# Binder design review: DUF4332 domain-containing protein

The target was a DUF4332 domain-containing protein from Candidatus Woesearchaeota.

Target sequence: MNILKINTLAEAEKAMKEIGVSTEGIEQMKKKAIHKVIKLKGLDIRAANILKQQILSIGGDLACSKKASMLKGNKTDAILMGTLKQYEQLIPKLEKQPYGLQKIKEKLKSILI

Starting minibinder: MSEKEIKKLERKVKKYFGKTLEQFYNRYVKSGMGKKYGDLTKEDLEAARKLIKLLVDYKEANQ

Co-folded model of the target and the binder:
Amino acid sequence: MNILKINTLAEAEKAMKEIGVSTEGIEQMKKKAIHKVIKLKGLDIRAANILKQQILSIGGDLACSKKASMLKGNKTDAILMGTLKQYEQLIPKLEKQPYGLQKIKEKLKSILI
Amino acid sequence: MSEKEIKKLERKVKKYFGKTLEQFYNRYVKSGMGKKYGDLTKEDLEAARKLIKLLVDYKEANQ
Repeated sequence: MNILKINTLAEAEKAMKEIGVSTEGIEQMKKKAIHKVIKLKGLDIRAANILKQQILSIGGDLACSKKASMLKGNKTDAILMGTLKQYEQLIPKLEKQPYGLQKIKEKLKSILI
Repeated sequence: MSEKEIKKLERKVKKYFGKTLEQFYNRYVKSGMGKKYGDLTKEDLEAARKLIKLLVDYKEANQ
């Protein structure tokens, strides 16, 4: 076995095509091969906690301070962790947008492809 | 949070997430608070319940 360095959808597609994955299989799977760690600055602490629950439900995660996890203070930075597929699945979970989650949804859309 | 409010929260967590409060905490809250459910102080447990209520209220509003 060997570790691949795949950072873009084009690289994922090329690697999958080389081993004979079908076109339909590539479209379903390529976004699972790209992990992005996203720093979010100045989130409402309620938004950060909602986002954490939402991304956890689909297999990613969000890191924020212990203070923010206890709903202390007003704002927090956060680190969102997931694949592009997980971020695609996250977007519809943010449709109703309290605490600035609309802005986060729009930024996630811009990162996808 | 009153005993009545806690029981209402328990019912809603079960309704919307299919979990007990402890199961919900372990799945969604523990990593942020850094303590096992059984190790929570009274203050920590109250903070956890407020957070769980926030998450339940969001889920309910998005039904």

All structures and binding effects here were computed, and confirming them would take experiments.

## Helices 2 and 3 near target N49, S69 and M70

Step 1 combined G32Y and K50D. The backbone of G32, in binder helix 2, hydrogen-bonded to target S69, while K50 in helix 3 grazed target L71. The pair was predicted to bind far worse than the starting baseline. No reliable complex emerged, so crowding by the tyrosine could not be separated from the charge reversal.

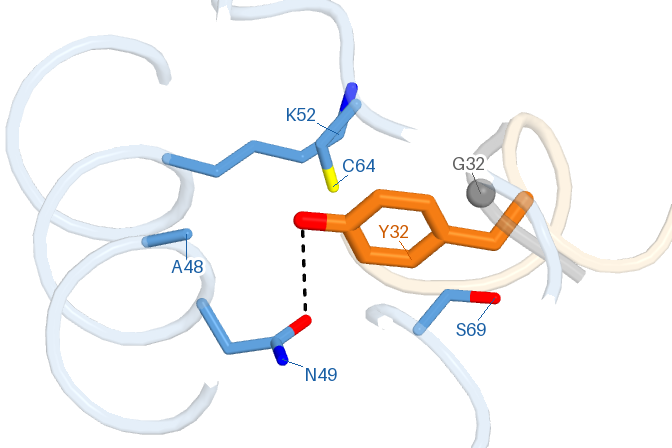
G32Y near target N49, K52 and S69, with the old side chain gray, the new one orange and target residues blue. In every panel, a dashed line is a polar contact in that particular model; the description keeps to bonds found in a majority of the models.

Step 2 made the swap L55Y in helix 3, where the leucine rested against target I50 and Q53. It was expected to reduce affinity sharply. The binder's placement became uncertain, perhaps because the ring was too bulky for this site.

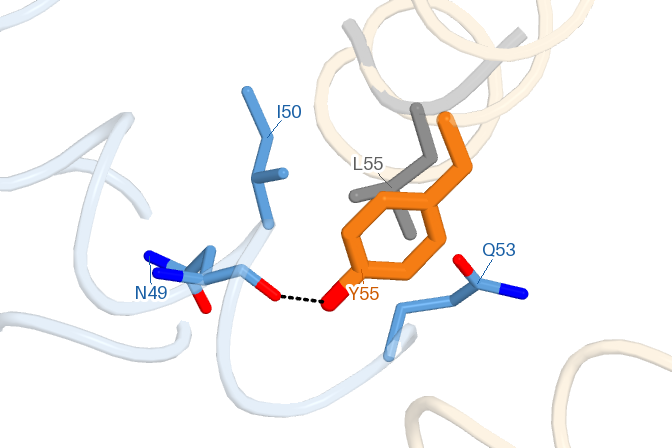
L55Y with target N49, I50 and Q53.

Step 3 paired M33I in helix 2 with D44A in helix 3. M33 had brushed target K66, S69 and M70, and D44 only M70. The variant was predicted to bind better and became the baseline. I33 nestled against target S69 and M70, while A44 stayed peripheral. Binder E43 also gained contact with target M70, and binder Y58 with target Q54. Firmer nonpolar packing plausibly helped, though neither swap was tested alone.

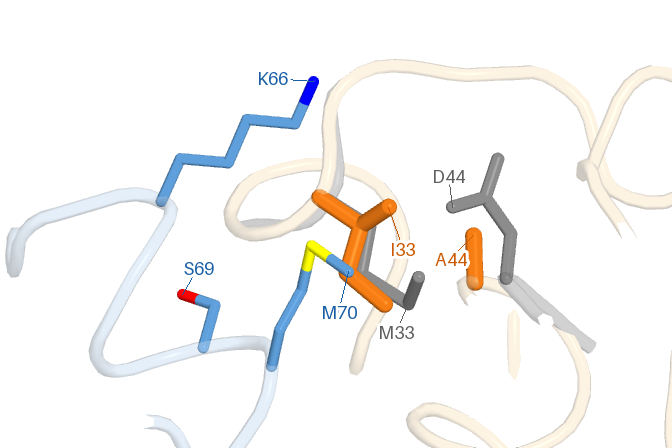
M33I and D44A with target K66, S69 and M70.

## Along helix 3 and across to helix 2

Step 4 introduced A47E and Y58D in helix 3. A47 lay against target M70. Y58 contacted target I50, Q54 and P98 and hydrogen-bonded to the backbone of target K93 and K96. This was expected to be a much weaker binder. No dependable binding mode was found, possibly because both swaps put charge against nonpolar surface.

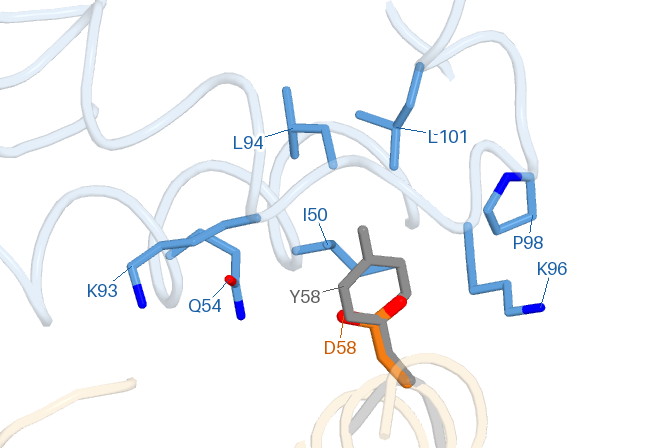
Y58D laid onto the earlier design's pose, with target I50, K93, K96 and P98.

Step 5 combined Y58N, replacing the same ring, with G32E at the backbone contact to target S69. The design was predicted to bind far worse. E32 formed a salt bridge with target K52 and hydrogen bonds to target S69 and the C64 backbone; N58 touched target I50 and bonded to Q97. However, binder Y28, I33 and E43 lost contact with target S57, S69 and M70, respectively. The polar gains may have come at the cost of close packing.

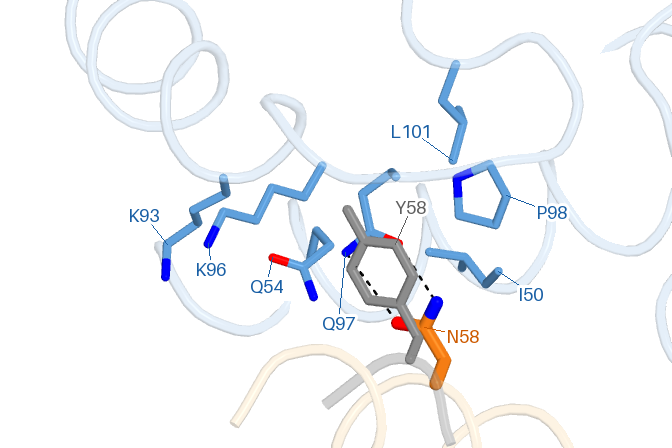
Y58N with target I50, K96, Q97 and P98.

Step 6 tested I33S, removing the isoleucine that covered target S69 and M70. The swap was expected to reduce affinity greatly. Serine made no lasting contact, and the hydrogen bonds from binder S31 to target K52 and binder G32 to target S69 disappeared. Nonpolar bulk here probably held the neighboring residues in place.

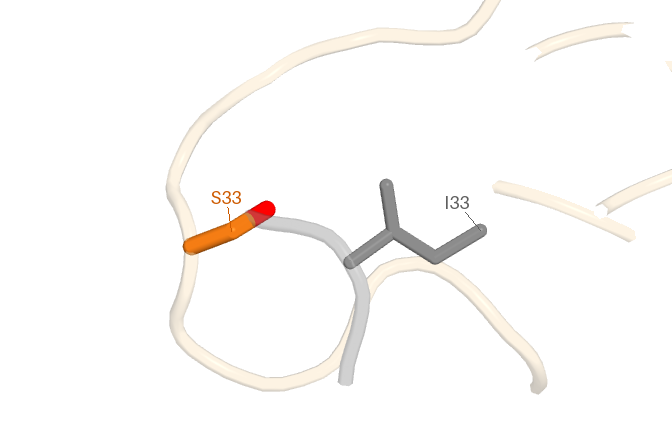
I33S, with the old binder laid onto the new pose and no target residue near enough to draw.

Step 7 tried A47E alone, at the alanine facing target M70. It was predicted to bind worse. E47 made a salt bridge with target K72, but binder E43 lost its own, and binder I33 and E43 both left target M70. The glutamate apparently traded one bridge for another while disturbing the packing.

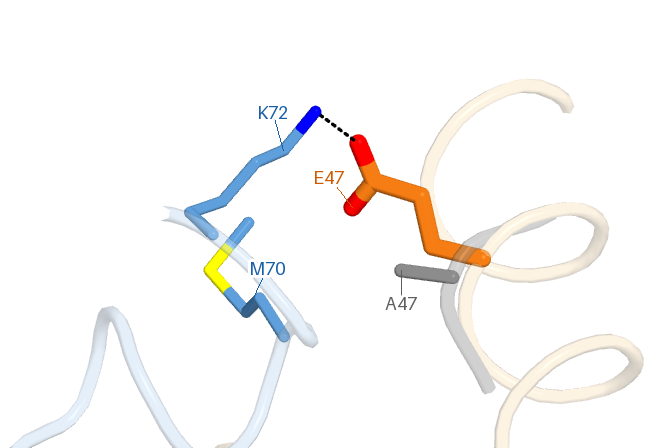
A47E with target M70 and K72.

## The target L56 and K96 patches

Step 8 made R27Y in helix 2, where arginine hydrogen-bonded to the backbone of target L56. The result was expected to be a weaker binder. Tyrosine only skimmed that residue, and binder Y58 and N62 each lost an interaction with target K96. Arginine's long reach probably suited the backbone bond better.

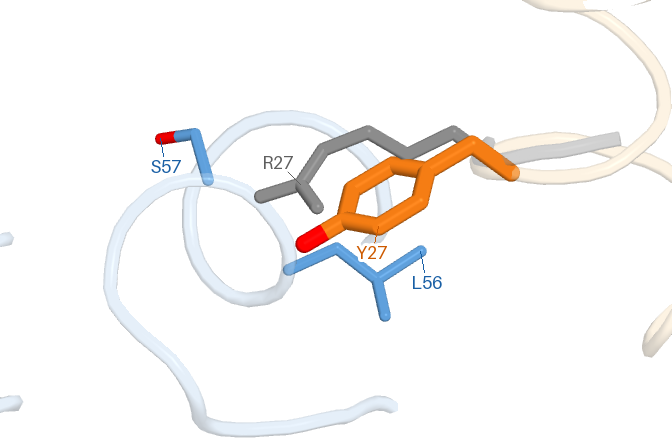
R27Y with target L56 and S57.

Step 9 combined Y58T and A61K in helix 3. Y58 spanned target I50, Q54 and the K93–P98 stretch, while A61 grazed target K96. Predicted affinity was essentially unchanged, and the baseline stayed. T58 retained only target I50, K61 found no consistent partner, and binder N62 moved its hydrogen bond from target K96 to Q97. The ring's many contacts thus seemed dispensable.

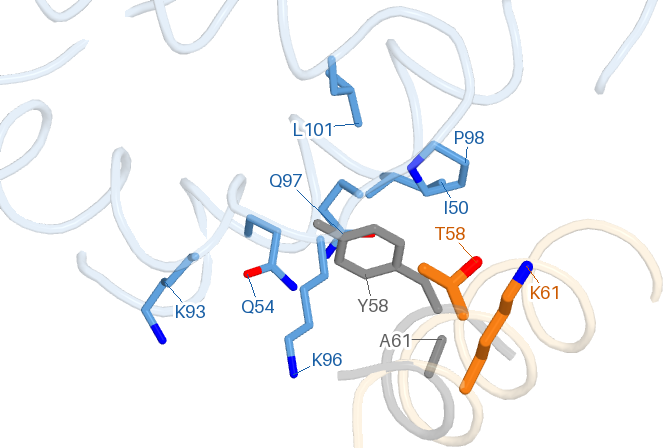
Y58T and A61K with target I50, K96, Q97 and P98.

## The outer and central contacts of both helices

Step 10 paired K50L and A61Q, whose original residues lightly touched target L71 and K96, respectively. The variant was predicted to bind much worse. It could not be placed reliably on the target, and those faint original contacts did not explain why.

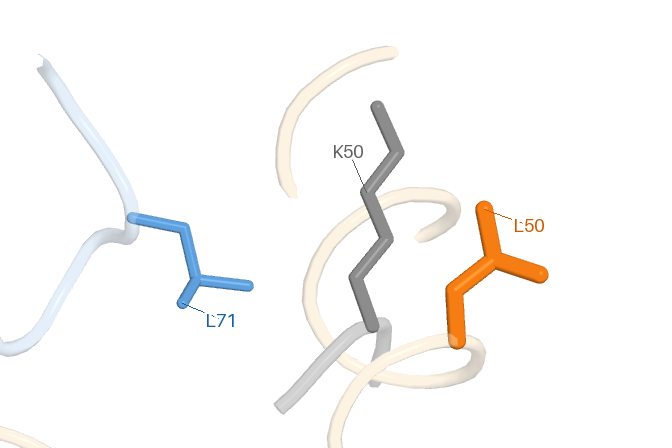
K50L with target L71.

Step 11 introduced S31K and L51F. S31 in helix 2 hydrogen-bonded to target K52, and L51 in helix 3 sat against target N49 and L71. Together they were expected to reduce affinity substantially. No convincing complex formed; repulsion between lysines or crowding by the phenylalanine could have been responsible.

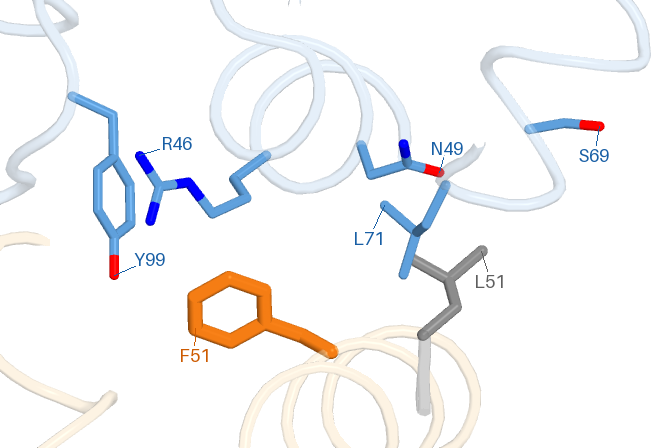
L51F with target R46, N49, L71 and Y99.

Step 12 made R27K and Y28F in helix 2. R27 bonded to the target L56 backbone, and Y28 lay across target Q53, L56 and S57. The pair was predicted to bind worse. F28 preserved the ring contacts, but K27 lost the hydrogen bond. The parallel with R27Y suggested that arginine mattered, although the missing tyrosine hydroxyl might have contributed.

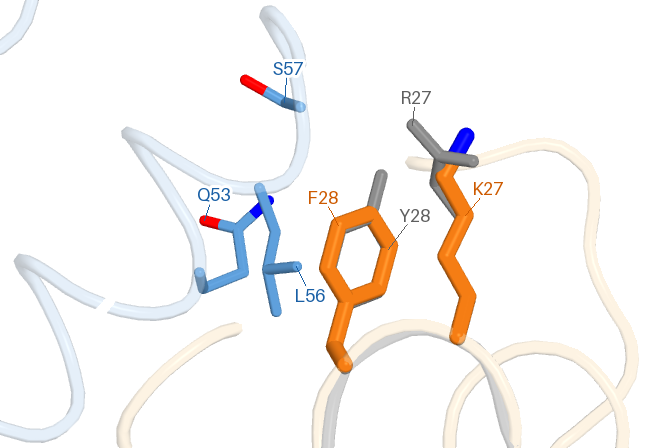
Y28F and R27K with target Q53, L56 and S57.

Step 13 combined Y28R with L51V, replacing the ring over target Q53, L56 and S57 and the leucine beside target N49 and L71. This was expected to be a far weaker binder. R28 hydrogen-bonded to target N49 and Q53, V51 touched target M70 and L71, and binder G32 and I33 lost their contacts. Changing these packing residues may have unseated helix 2.

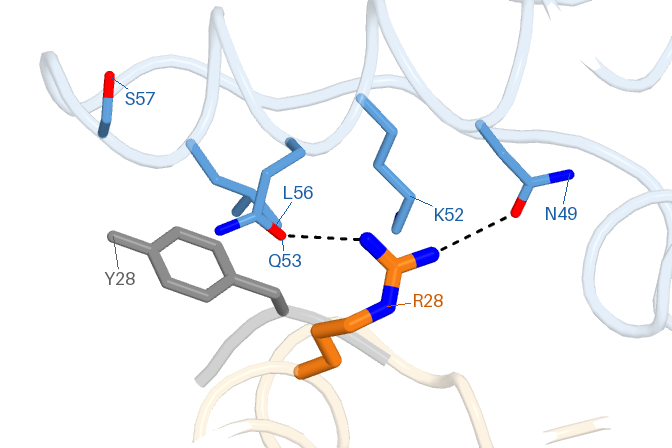
Y28R with target N49, Q53, L56 and S57.

Step 14 tested L55M at the leucine contacting target I50 and Q53. It was expected to reduce affinity. Methionine kept target Q53 but exchanged I50 for N49, suggesting that leucine's branched shape fitted better than a straight nonpolar chain.

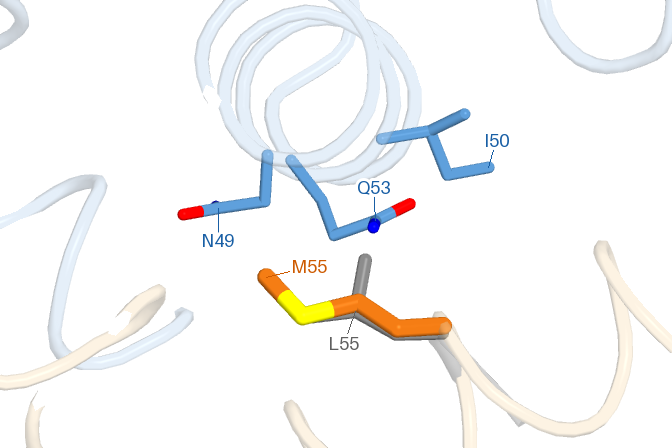
L55M with target N49, I50 and Q53.

Step 15 paired Y28F, over target Q53, L56 and S57, with I33Y, over target S69 and M70. The design was predicted to bind far worse. Both rings kept those contacts, and Y33 added a bond to the target S69 backbone, though binder E43 left target M70 and binder Y58 left target Q54. These small changes hardly explained so large a drop. Tyrosine may have been too big at position 33, but Y28F was never isolated.

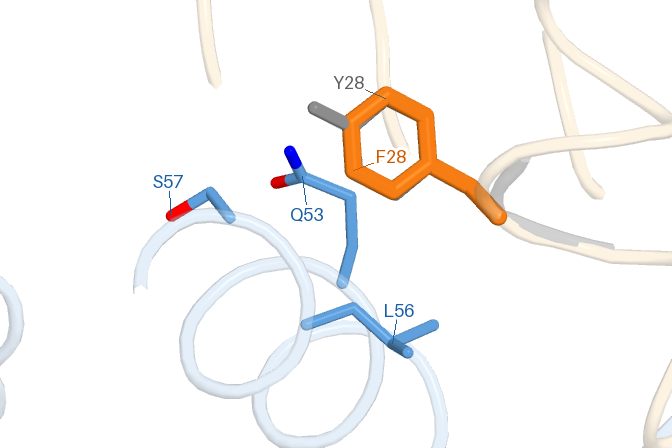
Y28F with target Q53, L56 and S57.

## The binder loop and the faces toward target I50, S69 and K96

Step 16 combined K36P, at a loop position without persistent target contact, with Y58A, removing the ring from target I50, Q54 and the K93–P98 stretch. The swaps were expected to enhance affinity, and both entered the baseline. A58 touched target I50 and bonded through its backbone to Q97. Binder N62 traded target K96 for hydrogen bonds to Q97 and the K93 backbone, and binder A44 settled against target M70. P36 remained off the interface. Proline may have stiffened the loop, or alanine let helix 3 reseat; their shares were unresolved.

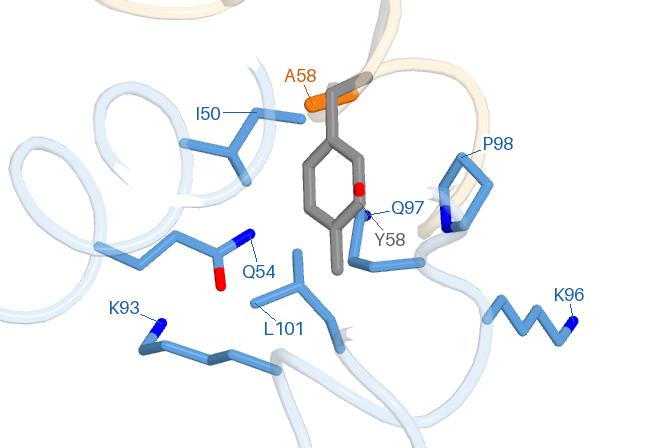
Y58A with target I50, K93, Q97 and P98.

Step 17 made L55Q, again at the contact with target I50 and Q53. It was predicted to bind much worse. Glutamine kept target Q53 and bonded to the N49 backbone but, like methionine, lost I50. Binder I33 also slipped off target S69. A hydrogen bond apparently could not replace leucine's nonpolar fit.

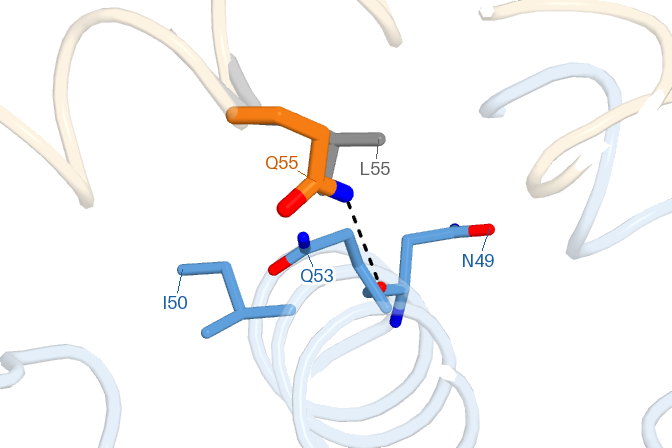
L55Q with target N49, I50 and Q53.

Step 18 paired G32D, at the backbone bond to target S69, with T41S, at a loop residue lacking regular target contact. The variant was expected to be a much weaker binder. D32 formed a salt bridge with target K52 and bonded to S69, while S41 stayed unengaged. Binder Y28, S31 and A44 lost target S57, K52 and M70, respectively. Every variant replacing G32 fared badly, suggesting little room for a side chain, though each carried a second swap.

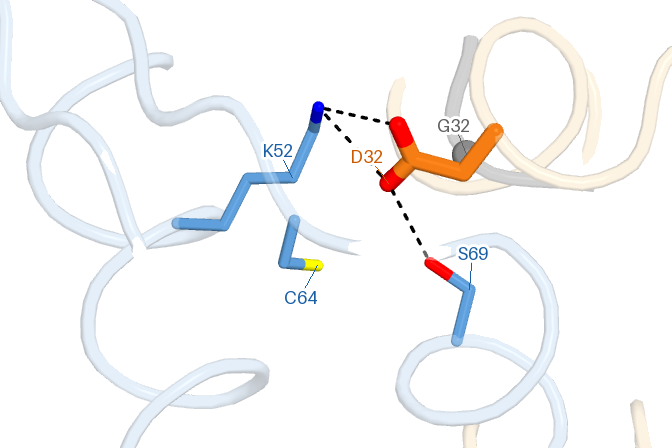
G32D with target K52, C64 and S69.

Step 19 tested A61I, where alanine only brushed target K96 and Q97. It was predicted to bind better and became the baseline. Isoleucine pressed against target K96 and P98, probably covering the lysine's hydrocarbon stem and the proline ring that alanine could scarcely reach.

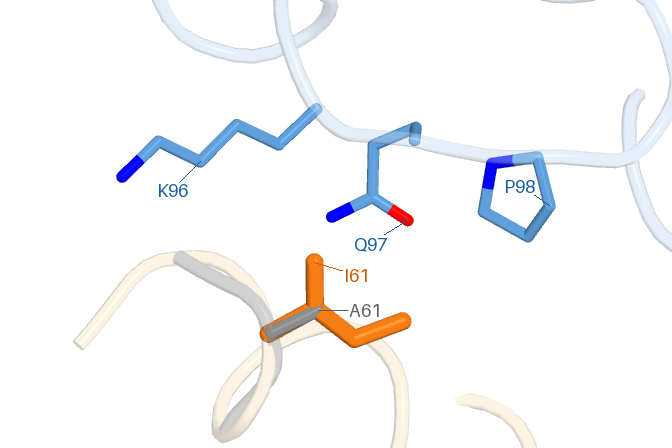
A61I with target K96, Q97 and P98.

## The resulting interface

The best design carried M33I, K36P, D44A, Y58A and A61I. It was predicted to bind far better than the start, with a confidently modelled interface.

Final sequence: MSEKEIKKLERKVKKYFGKTLEQFYNRYVKSGIGKPYGDLTKEALEAARKLIKLLVDAKEINQ

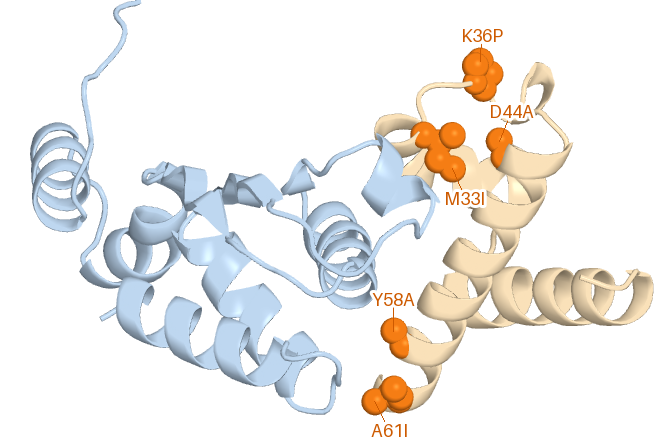
The whole final complex, with the target pale blue, the binder pale orange and side chains that differ from the start as orange spheres.

The predictions favored closely fitted, branched nonpolar side chains on the binder: L55 against target I50 and Q53, I33 against target S69 and M70, and I61 against target K96 and P98. Binder L51 and L54 extended this packing to target R46, N49 and L71, while Y28 covered target Q53, L56 and S57.

Small residues suited binder position 47 and, on evidence from paired swaps, positions 32 and 58. The polar contacts retained were binder R27 to the target L56 backbone, binder S31 to target K52, binder E43 to target K72, and binder N62 to target K93 and Q97.

The predictions argued against replacing binder R27 or L55, putting serine at position 33, or adding acids at positions 32 and 47. New salt bridges to the target's lysines did not pay off when existing packing was lost alongside them.